The target was a YCII-related domain-containing protein from Nitrososphaerota.

Target sequence: MPEYLVLSILVVDREKSAPYREAHLAYLTQLKKEGRLQMAGRFSDGTGGMYILTVNSLEEAEQMAKNDPYHANHLRRFTITGWERRL

Starting antibody Fv, with heavy chain (HC) and light chain (LC) each numbered sequentially: VH: QVQLPESGPRLVKPSETLSLTCSVSGESIFKSVDEWTWIRQHPGKGLEWIGNILQNGNAHYSPSLKTRLTISIDTSKNQFYLRLNSATAADTAVYYCAREGSLRNKNGIVDYALDVWGQGTTVTVSS VL: DIVMTQSPLSLPVTPGEPASISCRSSQSLQFLPNLNDVDWYLQKPGQSPQLLIYLASNRASGVPDRFSGSGSGTYFTLKISRVEAEDVGVYYCMQDLQLPPTFGQGTKVEIK

This is the structural model for those sequences.
């Protein structure tokens, strides 16, 4: 099943995104329980994070990424790239 | 082809509510993650973003209008709406609906931009 | 709000000559290396705006090769390599990095 890398970059002051953190984590936790999220993490410098989705298409990956509370509320700007697992 | 005709009254009296409908054809709002957008243009002036809404009802408003502005969506009718309360002459403008749709650059990076616009409807707020 | 400032506001041109429009933002619009969240629109006389350029430098579908965009950070340029009569209208830059999205004032391009 294809995998997609979501890069998620903070575009507001951190204090504006903070109220959405629990909803964001709940969303990713739900995706992981559904087998749609392989891994997620944040960058050590605090500028954002990334996660890897397992879904059938780029369109489905975009839908899933767009529904993230951080992205739906324009707190982070995301990009998506299909990728191939090597290890 | 996606089309976004605007409809609603062309004349609104001061203090009344300005109400517009955008009817979407060629794409299903229910299945879409696009952002459904209202933009206006005052006579002889530039463009002003006024707000948007996603198919799940999550809406965002221009700070200058948010106390008077409601944007709503009806996925079963494939329409989204603008309500601007307490209209004044300063609200006289051409109102556009637009789609912030998905685009891919040559490197495969996905972006969103206002790629489809309605024809615009002129609303005059006058006594 | 991020302020977008265009220059010039009026640009009379002779057909066949190049044209250049600049746009400055009050904050950096770069969110990743080589990715800047700036779009360019053209509003021809009597028409709705149409997308020309997205992500600072990518032409939208159907936009002729004579249009190009460039820039990074806080300074962006739209260039028309050889202006044609159909290119008249008002050009707008827009940032879509932060809410609210904001437009420049517009640059009116017209034939001398």

All structures and outcomes here are computed predictions, and binding was never measured.

## Round 1: LC 37

LC Asp37→Glu was predicted to stabilize the complex, and the variant became the template, the best design so far and the base for further substitutions. Aspartate already formed a salt bridge with target Arg77. Glutamate kept it and also packed against the arginine, probably helped by its extra methylene. The backbone of LC Asp96 gained a hydrogen bond to Arg77 as well.

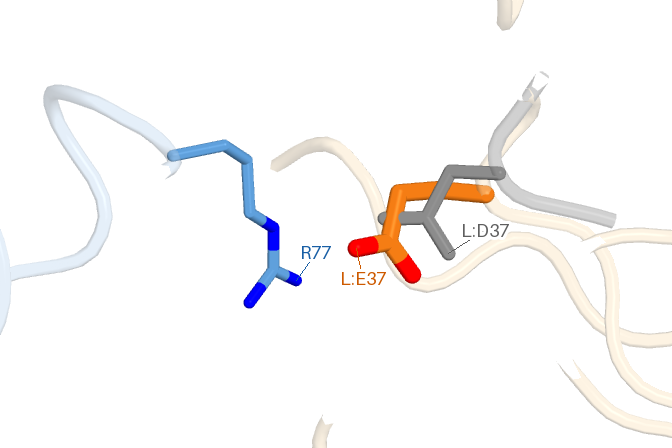
LC Asp37→Glu beside target Arg77, with the old side chain in gray, the new one in orange and the target in blue. Throughout, dashed lines are the polar contacts of just the one model drawn; a bond that most other predictions lack is treated as absent in the text.

## Round 2: LC 97 and 98

LC Leu97→Val + LC Gln98→Phe was far inferior by the score and was dropped. In the template, the leucine rested against target Val11 and the glutamine hydrogen-bonded to that residue's backbone. A phenylalanine side chain cannot make that bond, and valine has less reach than leucine. Either could have mattered, but the variant could not be placed reliably on the target.

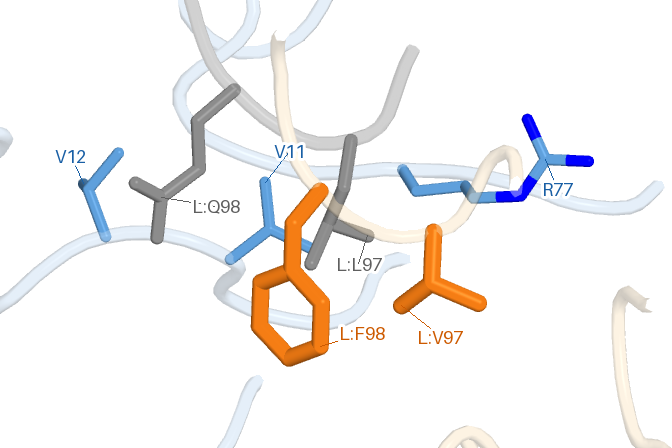
LC Leu97→Val + LC Gln98→Phe with target Val11, Val12 and Arg77.

## Round 3: HC 35 and LC 32

HC Glu35→Gln + LC Leu32→Ile was predicted to destabilize the complex severely. HC Glu35 had packed against target Lys66 and His74, with a salt bridge to the first and a hydrogen bond to the second. Neutral glutamine only grazed His74. Since LC Ile32 retained the packing against target Leu7 and Ile9, the lost charge seemed the likelier cause, though contacts elsewhere shifted too.

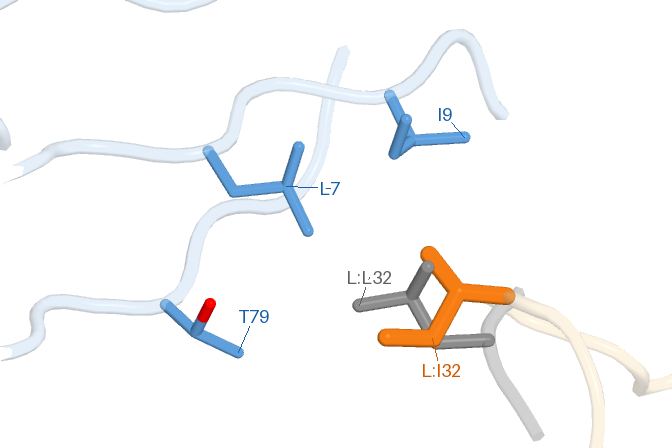
LC Leu32→Ile near target Leu7, Ile9 and Thr79.

## Round 4: HC 54, 109 and 112

HC Leu54→Gln + HC Ile109→Val + HC Tyr112→Phe was superior by the score and became the template. Without the hydroxyl, the ring at HC 112 still lay against target Lys66 and Phe78, and now met Glu62 too. HC Gln54 kept the contact with target Ala72, while HC Val109 gave up a faint one with target Thr79. A better-seated ring was plausible, but this round could not divide the credit.

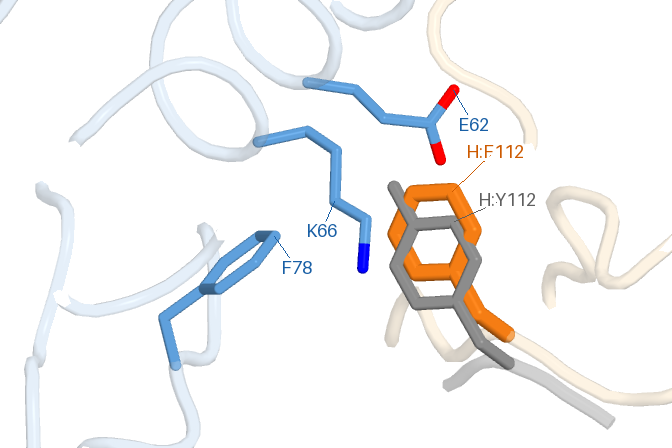
HC Tyr112→Phe among target Glu62, Lys66 and Phe78.

## Round 5: HC 33 and 103

HC Val33→Ile + HC Leu103→Ile left the score essentially unchanged, so the template stayed. The larger side chain at HC 33 added target Glu62 to its contacts with Gln63 and Lys66, while neither residue at HC 103 engaged the target consistently. The extra packing brought no evident net benefit.

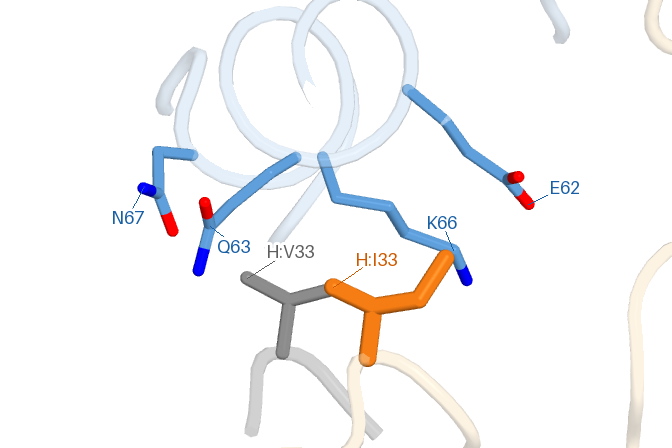
HC Val33→Ile alongside target Glu62, Gln63, Lys66 and Asn67.

## Round 6: HC 29 and 56, LC 35

By the score, HC Ile29→Lys + HC Asn56→Lys + LC Leu35→Ile was inferior to the template. HC 29 had no lasting target contact before or after, HC Lys56 merely brushed target Asn67, and LC Ile35 touched target Thr79 as lightly as leucine had. Elsewhere, HC His60 lost its hydrogen bond to target Asn73, but other contacts formed. These changes offered no clear explanation.

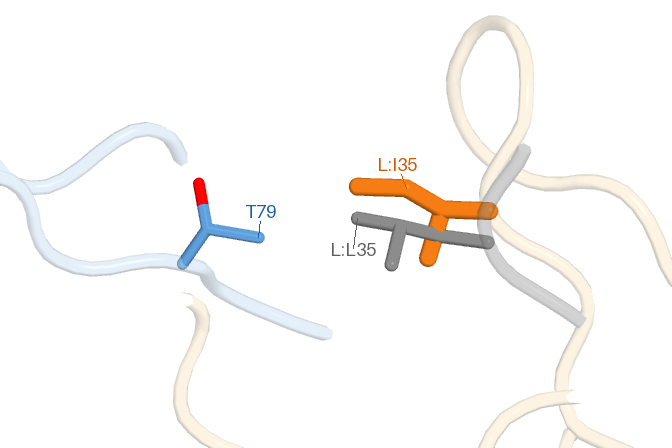
LC Leu35→Ile next to target Thr79.

## Round 7: HC 54 and 102

HC Gln54→Leu + HC Ser102→Ala was predicted to destabilize the complex. The restored leucine packed against target Ala72 just as glutamine had. Alanine, however, lacked the hydroxyl through which HC Ser102 hydrogen-bonded to target Glu62, and made only glancing contact. That bond was the most visible loss, although the reversion may have contributed.

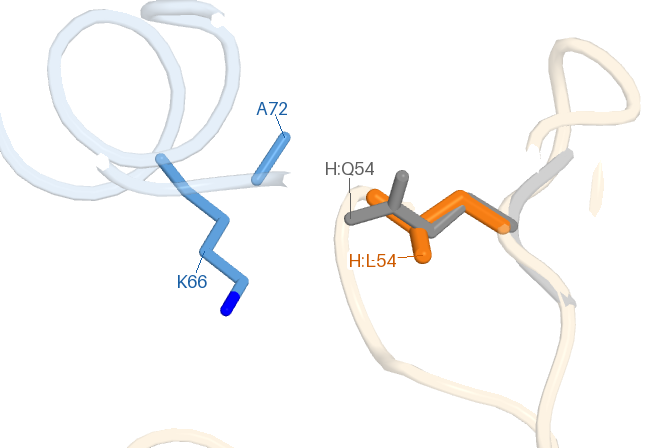
HC Gln54→Leu with target Lys66 and Ala72.

## Round 8: HC 102

On its own, HC Ser102→Asp was inferior by the score. It replaced the hydrogen bond to target Glu62 with a negative charge close to that glutamate. The missing donor and repulsion between the carboxylates probably both counted against it.

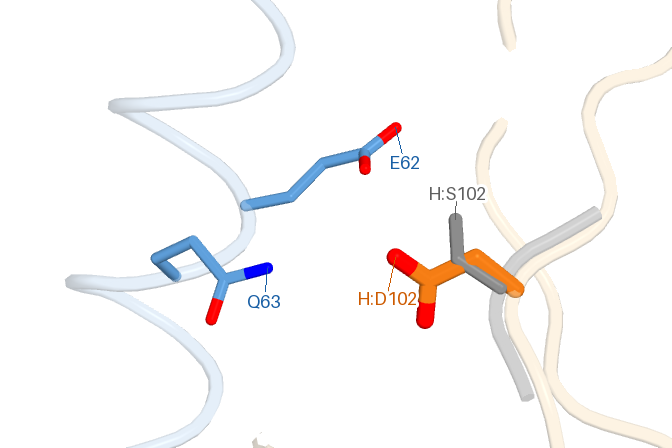
HC Ser102→Asp near target Glu62 and Gln63.

## Round 9: HC 60 and LC 99

A large destabilization was predicted for HC His60→Glu + LC Leu99→Ser. HC 60 traded its hydrogen bond to target Asn73 for a bond and packing with His74, which LC 99 still contacted as serine. Meanwhile HC Glu35 lost its hold on target His74, and HC Gln54 left target Ala72. The new glutamate may have competed with an existing partner, and the smaller serine may have covered the histidine less well.

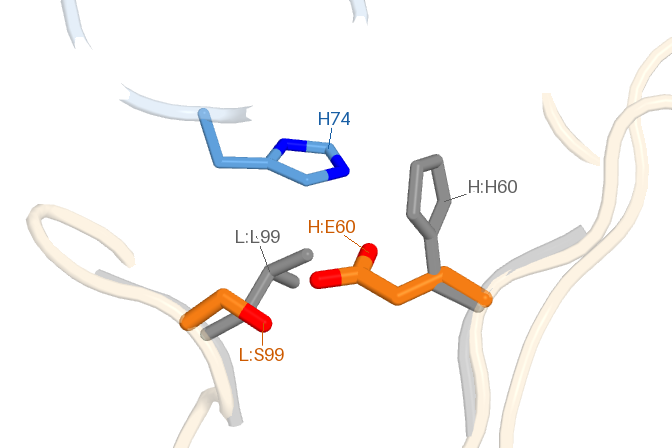
HC His60→Glu + LC Leu99→Ser around target His74, with the old binder overlaid on the new pose.

## Round 10: HC 112 and LC 97

HC Phe112→Tyr + LC Leu97→Val came out inferior by the score. Tyrosine kept the ring's packing and added a hydrogen bond to target Glu62, and valine still reached target Val11. Alongside some gains elsewhere, HC Glu35 stopped packing against target Lys66 and His74, and HC Gln54 against target Ala72. Those indirect losses may have outweighed the new bonds.

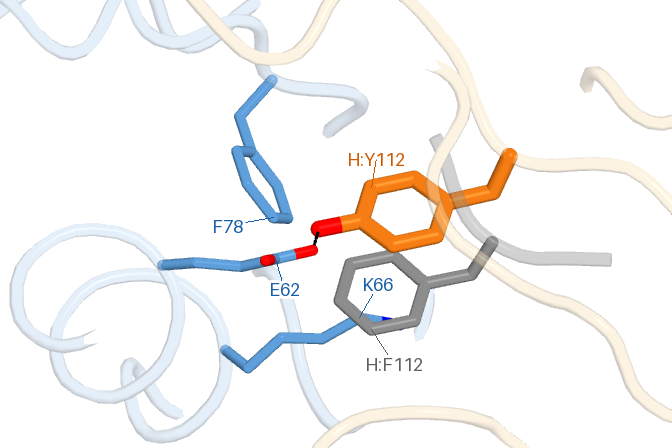
HC Phe112→Tyr with target Glu62, Lys66 and Phe78.

## Round 11: HC 35 and 58, LC 98

HC Glu35→Trp + HC Asn58→Tyr + LC Gln98→Tyr was far inferior by the score. The original side chains had hydrogen-bonded to target His74, Asn73 and the Val11 backbone, respectively, and HC Glu35 also paired with target Lys66. Bulky aromatics probably could not reproduce this polar network, but no dependable pose emerged to show what they did.

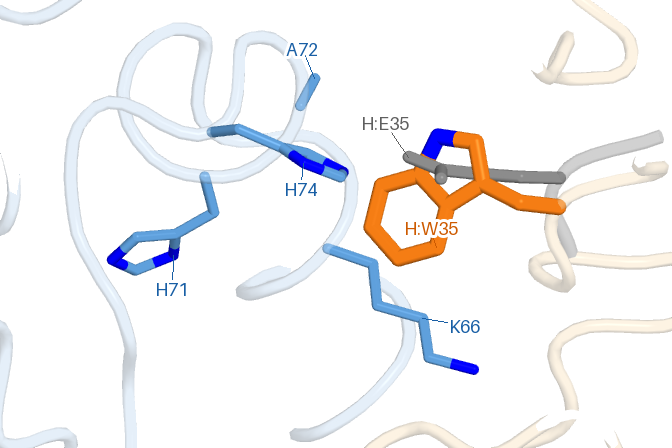
HC Glu35→Trp with target Lys66, His71, Ala72 and His74.

## Round 12: LC 32

The single substitution LC Leu32→Phe was predicted to destabilize the complex. Like leucine, the ring sat against Leu7 and Ile9 on a target strand. Yet HC Glu35 lost packing with target Lys66 and His74, and HC Asn58 switched its hydrogen bond from target Asn73 to the Ala72 backbone. Extra bulk on the light chain may have shifted how the whole antibody sat.

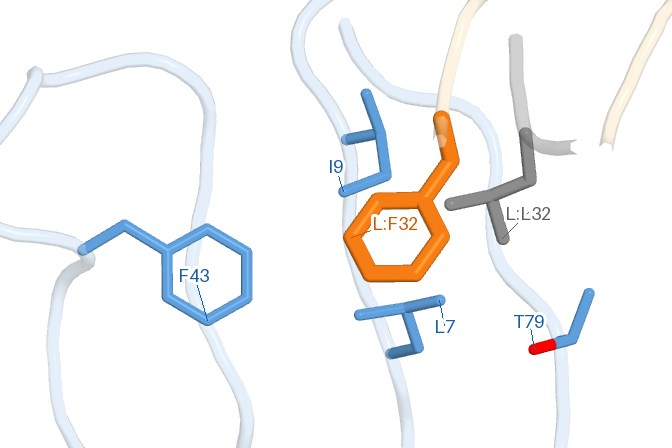
LC Leu32→Phe beside target Leu7, Ile9, Phe43 and Thr79.

## Round 13: HC 35, LC 31 and 32

With HC Glu35→Leu + LC Phe31→Tyr + LC Leu32→Tyr, the design was far inferior by the score. Its pose was too uncertain to read. Leucine could not replace the salt bridge to target Lys66 or the hydrogen bond to His74. The tyrosines added size and polarity where LC Phe31 had met target Ile9 and Arg77, and LC Leu32 had met target Leu7 and Ile9. Any of these could have contributed.

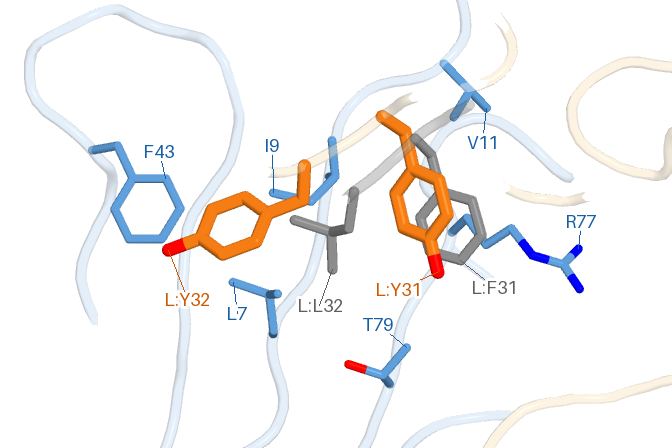
LC Phe31→Tyr + LC Leu32→Tyr with target residues including Leu7, Ile9 and Arg77.

## Round 14: HC 102 and LC 97

HC Ser102→Asp + LC Leu97→Met was predicted to destabilize the complex. Methionine preserved the packing against target Val11, but aspartate lost the hydrogen bond to target Glu62 and found no stable partner. Given round 8, the aspartate was the likely liability, and methionine did not make up for it.

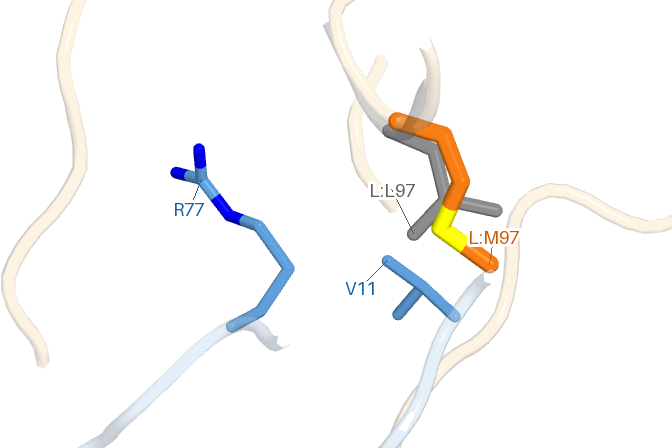
LC Leu97→Met near target Val11 and Arg77.

## Round 15: HC 33 and LC 35

HC Val33→Ile + LC Leu35→Glu was predicted to stabilize the complex and became the template. HC Ile33 again added packing against target Glu62, while LC Glu35 gave up leucine's slight touch on target Thr79.

The larger change was in the third HC binding loop, CDR-H3. HC Gly108 and Val110 formed backbone-to-backbone hydrogen bonds with target Ile80 and Phe78, respectively, much as neighboring β-strands do, and HC Val109 settled against target Thr79. This may have outweighed packing lost at target Ala72 and Ile9. The neutral result with HC Ile33 in round 5 suggested an indirect role for LC Glu35, but neither substitution was tested alone.

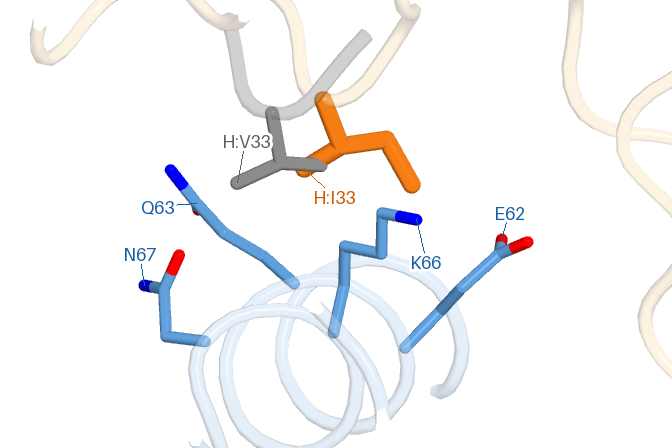
HC Val33→Ile with target Glu62, Gln63, Lys66 and Asn67.

## Round 16: HC 34 and 110

Against the new template, HC Asp34→Ala + HC Val110→Thr was inferior by the score. HC 34 had no persistent target contact in either form. Threonine kept valine's interactions with target Phe78, but exchanged packing against Glu62 and Ile80 for a hydrogen bond to Glu62. HC Ser102 lost its own bond to that glutamate, so the design appeared to sacrifice packing merely to swap donors.

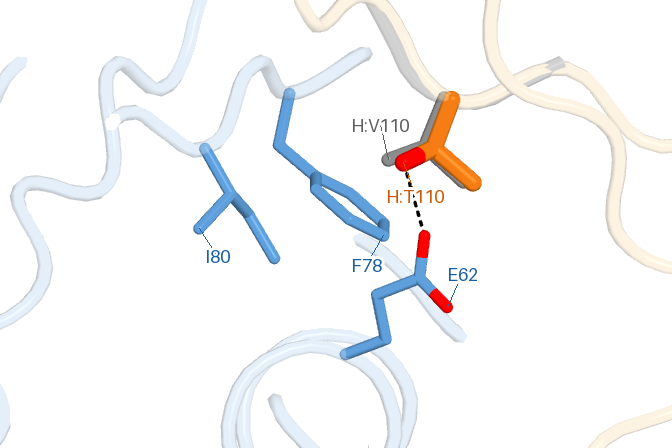
HC Val110→Thr among target Glu62, Phe78 and Ile80.

## Round 17: HC 104 and 110

HC Arg104→Trp + HC Val110→Tyr was predicted to destabilize the complex. Arginine had packed against target Leu58 and formed a salt bridge with Glu62. Tryptophan contacted target Glu62 and Ile80, but offered only a neutral hydrogen bond to the glutamate. Tyrosine held on to target Phe78 while losing valine's other packing, and the HC Ser102 bond disappeared again. The large rings seemed a poorer match for the area around target Glu62.

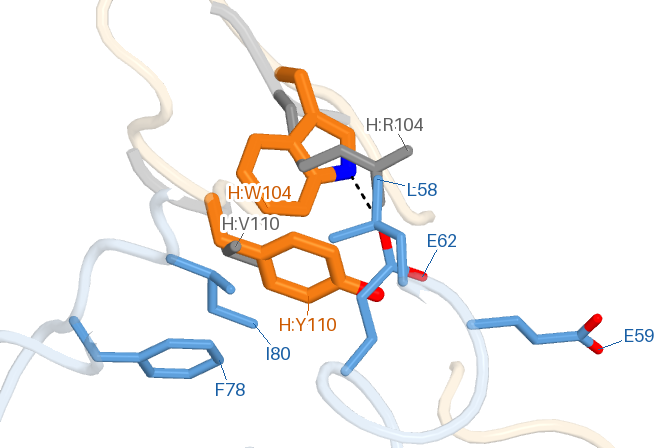
HC Arg104→Trp + HC Val110→Tyr with target Leu58, Glu59, Glu62, Phe78 and Ile80.

## Round 18: LC 32 and 96

LC Leu32→Phe + LC Asp96→Ser was inferior by the score. Phenylalanine added target Thr79 to the contacts with Leu7 and Ile9, and LC 96 still bonded to target Arg77 through its own backbone. The contacts did not explain the decline, though it agreed with round 12.

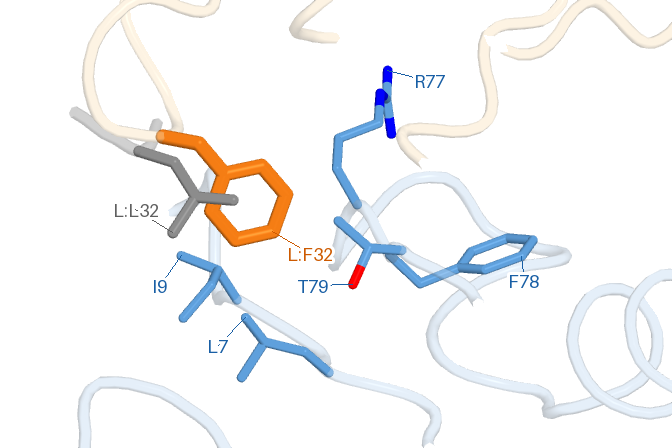
LC Leu32→Phe with target Leu7, Ile9, Arg77, Phe78 and Thr79.

## The final design

The round 15 template was the best overall, and far superior to the start by the score. It carried HC Val33→Ile + HC Leu54→Gln + HC Ile109→Val + HC Tyr112→Phe + LC Leu35→Glu + LC Asp37→Glu, and its interface was predicted with confidence.

Final sequence: VH: QVQLPESGPRLVKPSETLSLTCSVSGESIFKSIDEWTWIRQHPGKGLEWIGNIQQNGNAHYSPSLKTRLTISIDTSKNQFYLRLNSATAADTAVYYCAREGSLRNKNGVVDFALDVWGQGTTVTVSS VL: DIVMTQSPLSLPVTPGEPASISCRSSQSLQFLPNENEVDWYLQKPGQSPQLLIYLASNRASGVPDRFSGSGSGTYFTLKISRVEAEDVGVYYCMQDLQLPPTFGQGTKVEIK

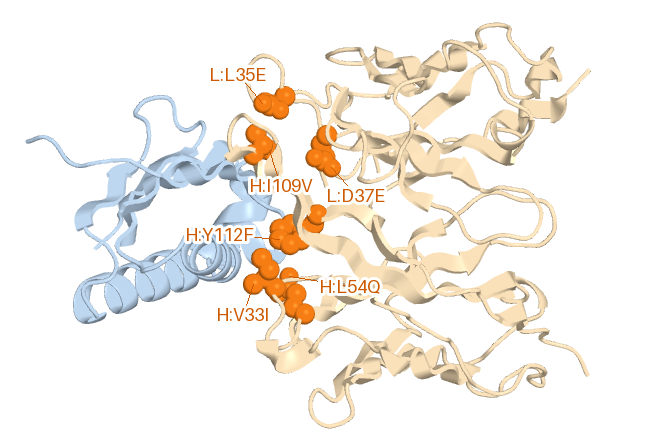
The final complex, with the target in pale blue, the binder in pale orange and the substituted side chains as orange spheres.

## What this target wants

The predictions favored complementary partners for the target's charges: HC Glu35 for Lys66 and nearby His74, HC Arg104 and the small donor HC Ser102 for Glu62, and LC Glu37 for Arg77. That last glutamate was the only improvement isolated by a single substitution. Polar side chains at HC 54, 58 and 60 bonded to target Ala72 and Asn73, and LC Gln98 to the target Val11 backbone.

For packing, they favored moderately sized aliphatic residues: LC Leu32 on target Leu7 and Ile9, LC Leu97 on target Val11, LC Leu99 on target His74, and HC Val110 on target Phe78 and Ile80. HC Ile33 and Phe112 lay against target Lys66, and LC Phe31 against target Arg77. The best design also paired its CDR-H3 backbone with the target strand from Phe78 to Ile80.

The predictions argued against aspartate at HC 102 and phenylalanine at LC 32, each unfavorable alone. Every variant that replaced HC Glu35, HC Val110 or LC Gln98 also lost ground, though always with other substitutions present. New contacts generally did not help when they came at the expense of the existing bonds to target Glu62 and His74.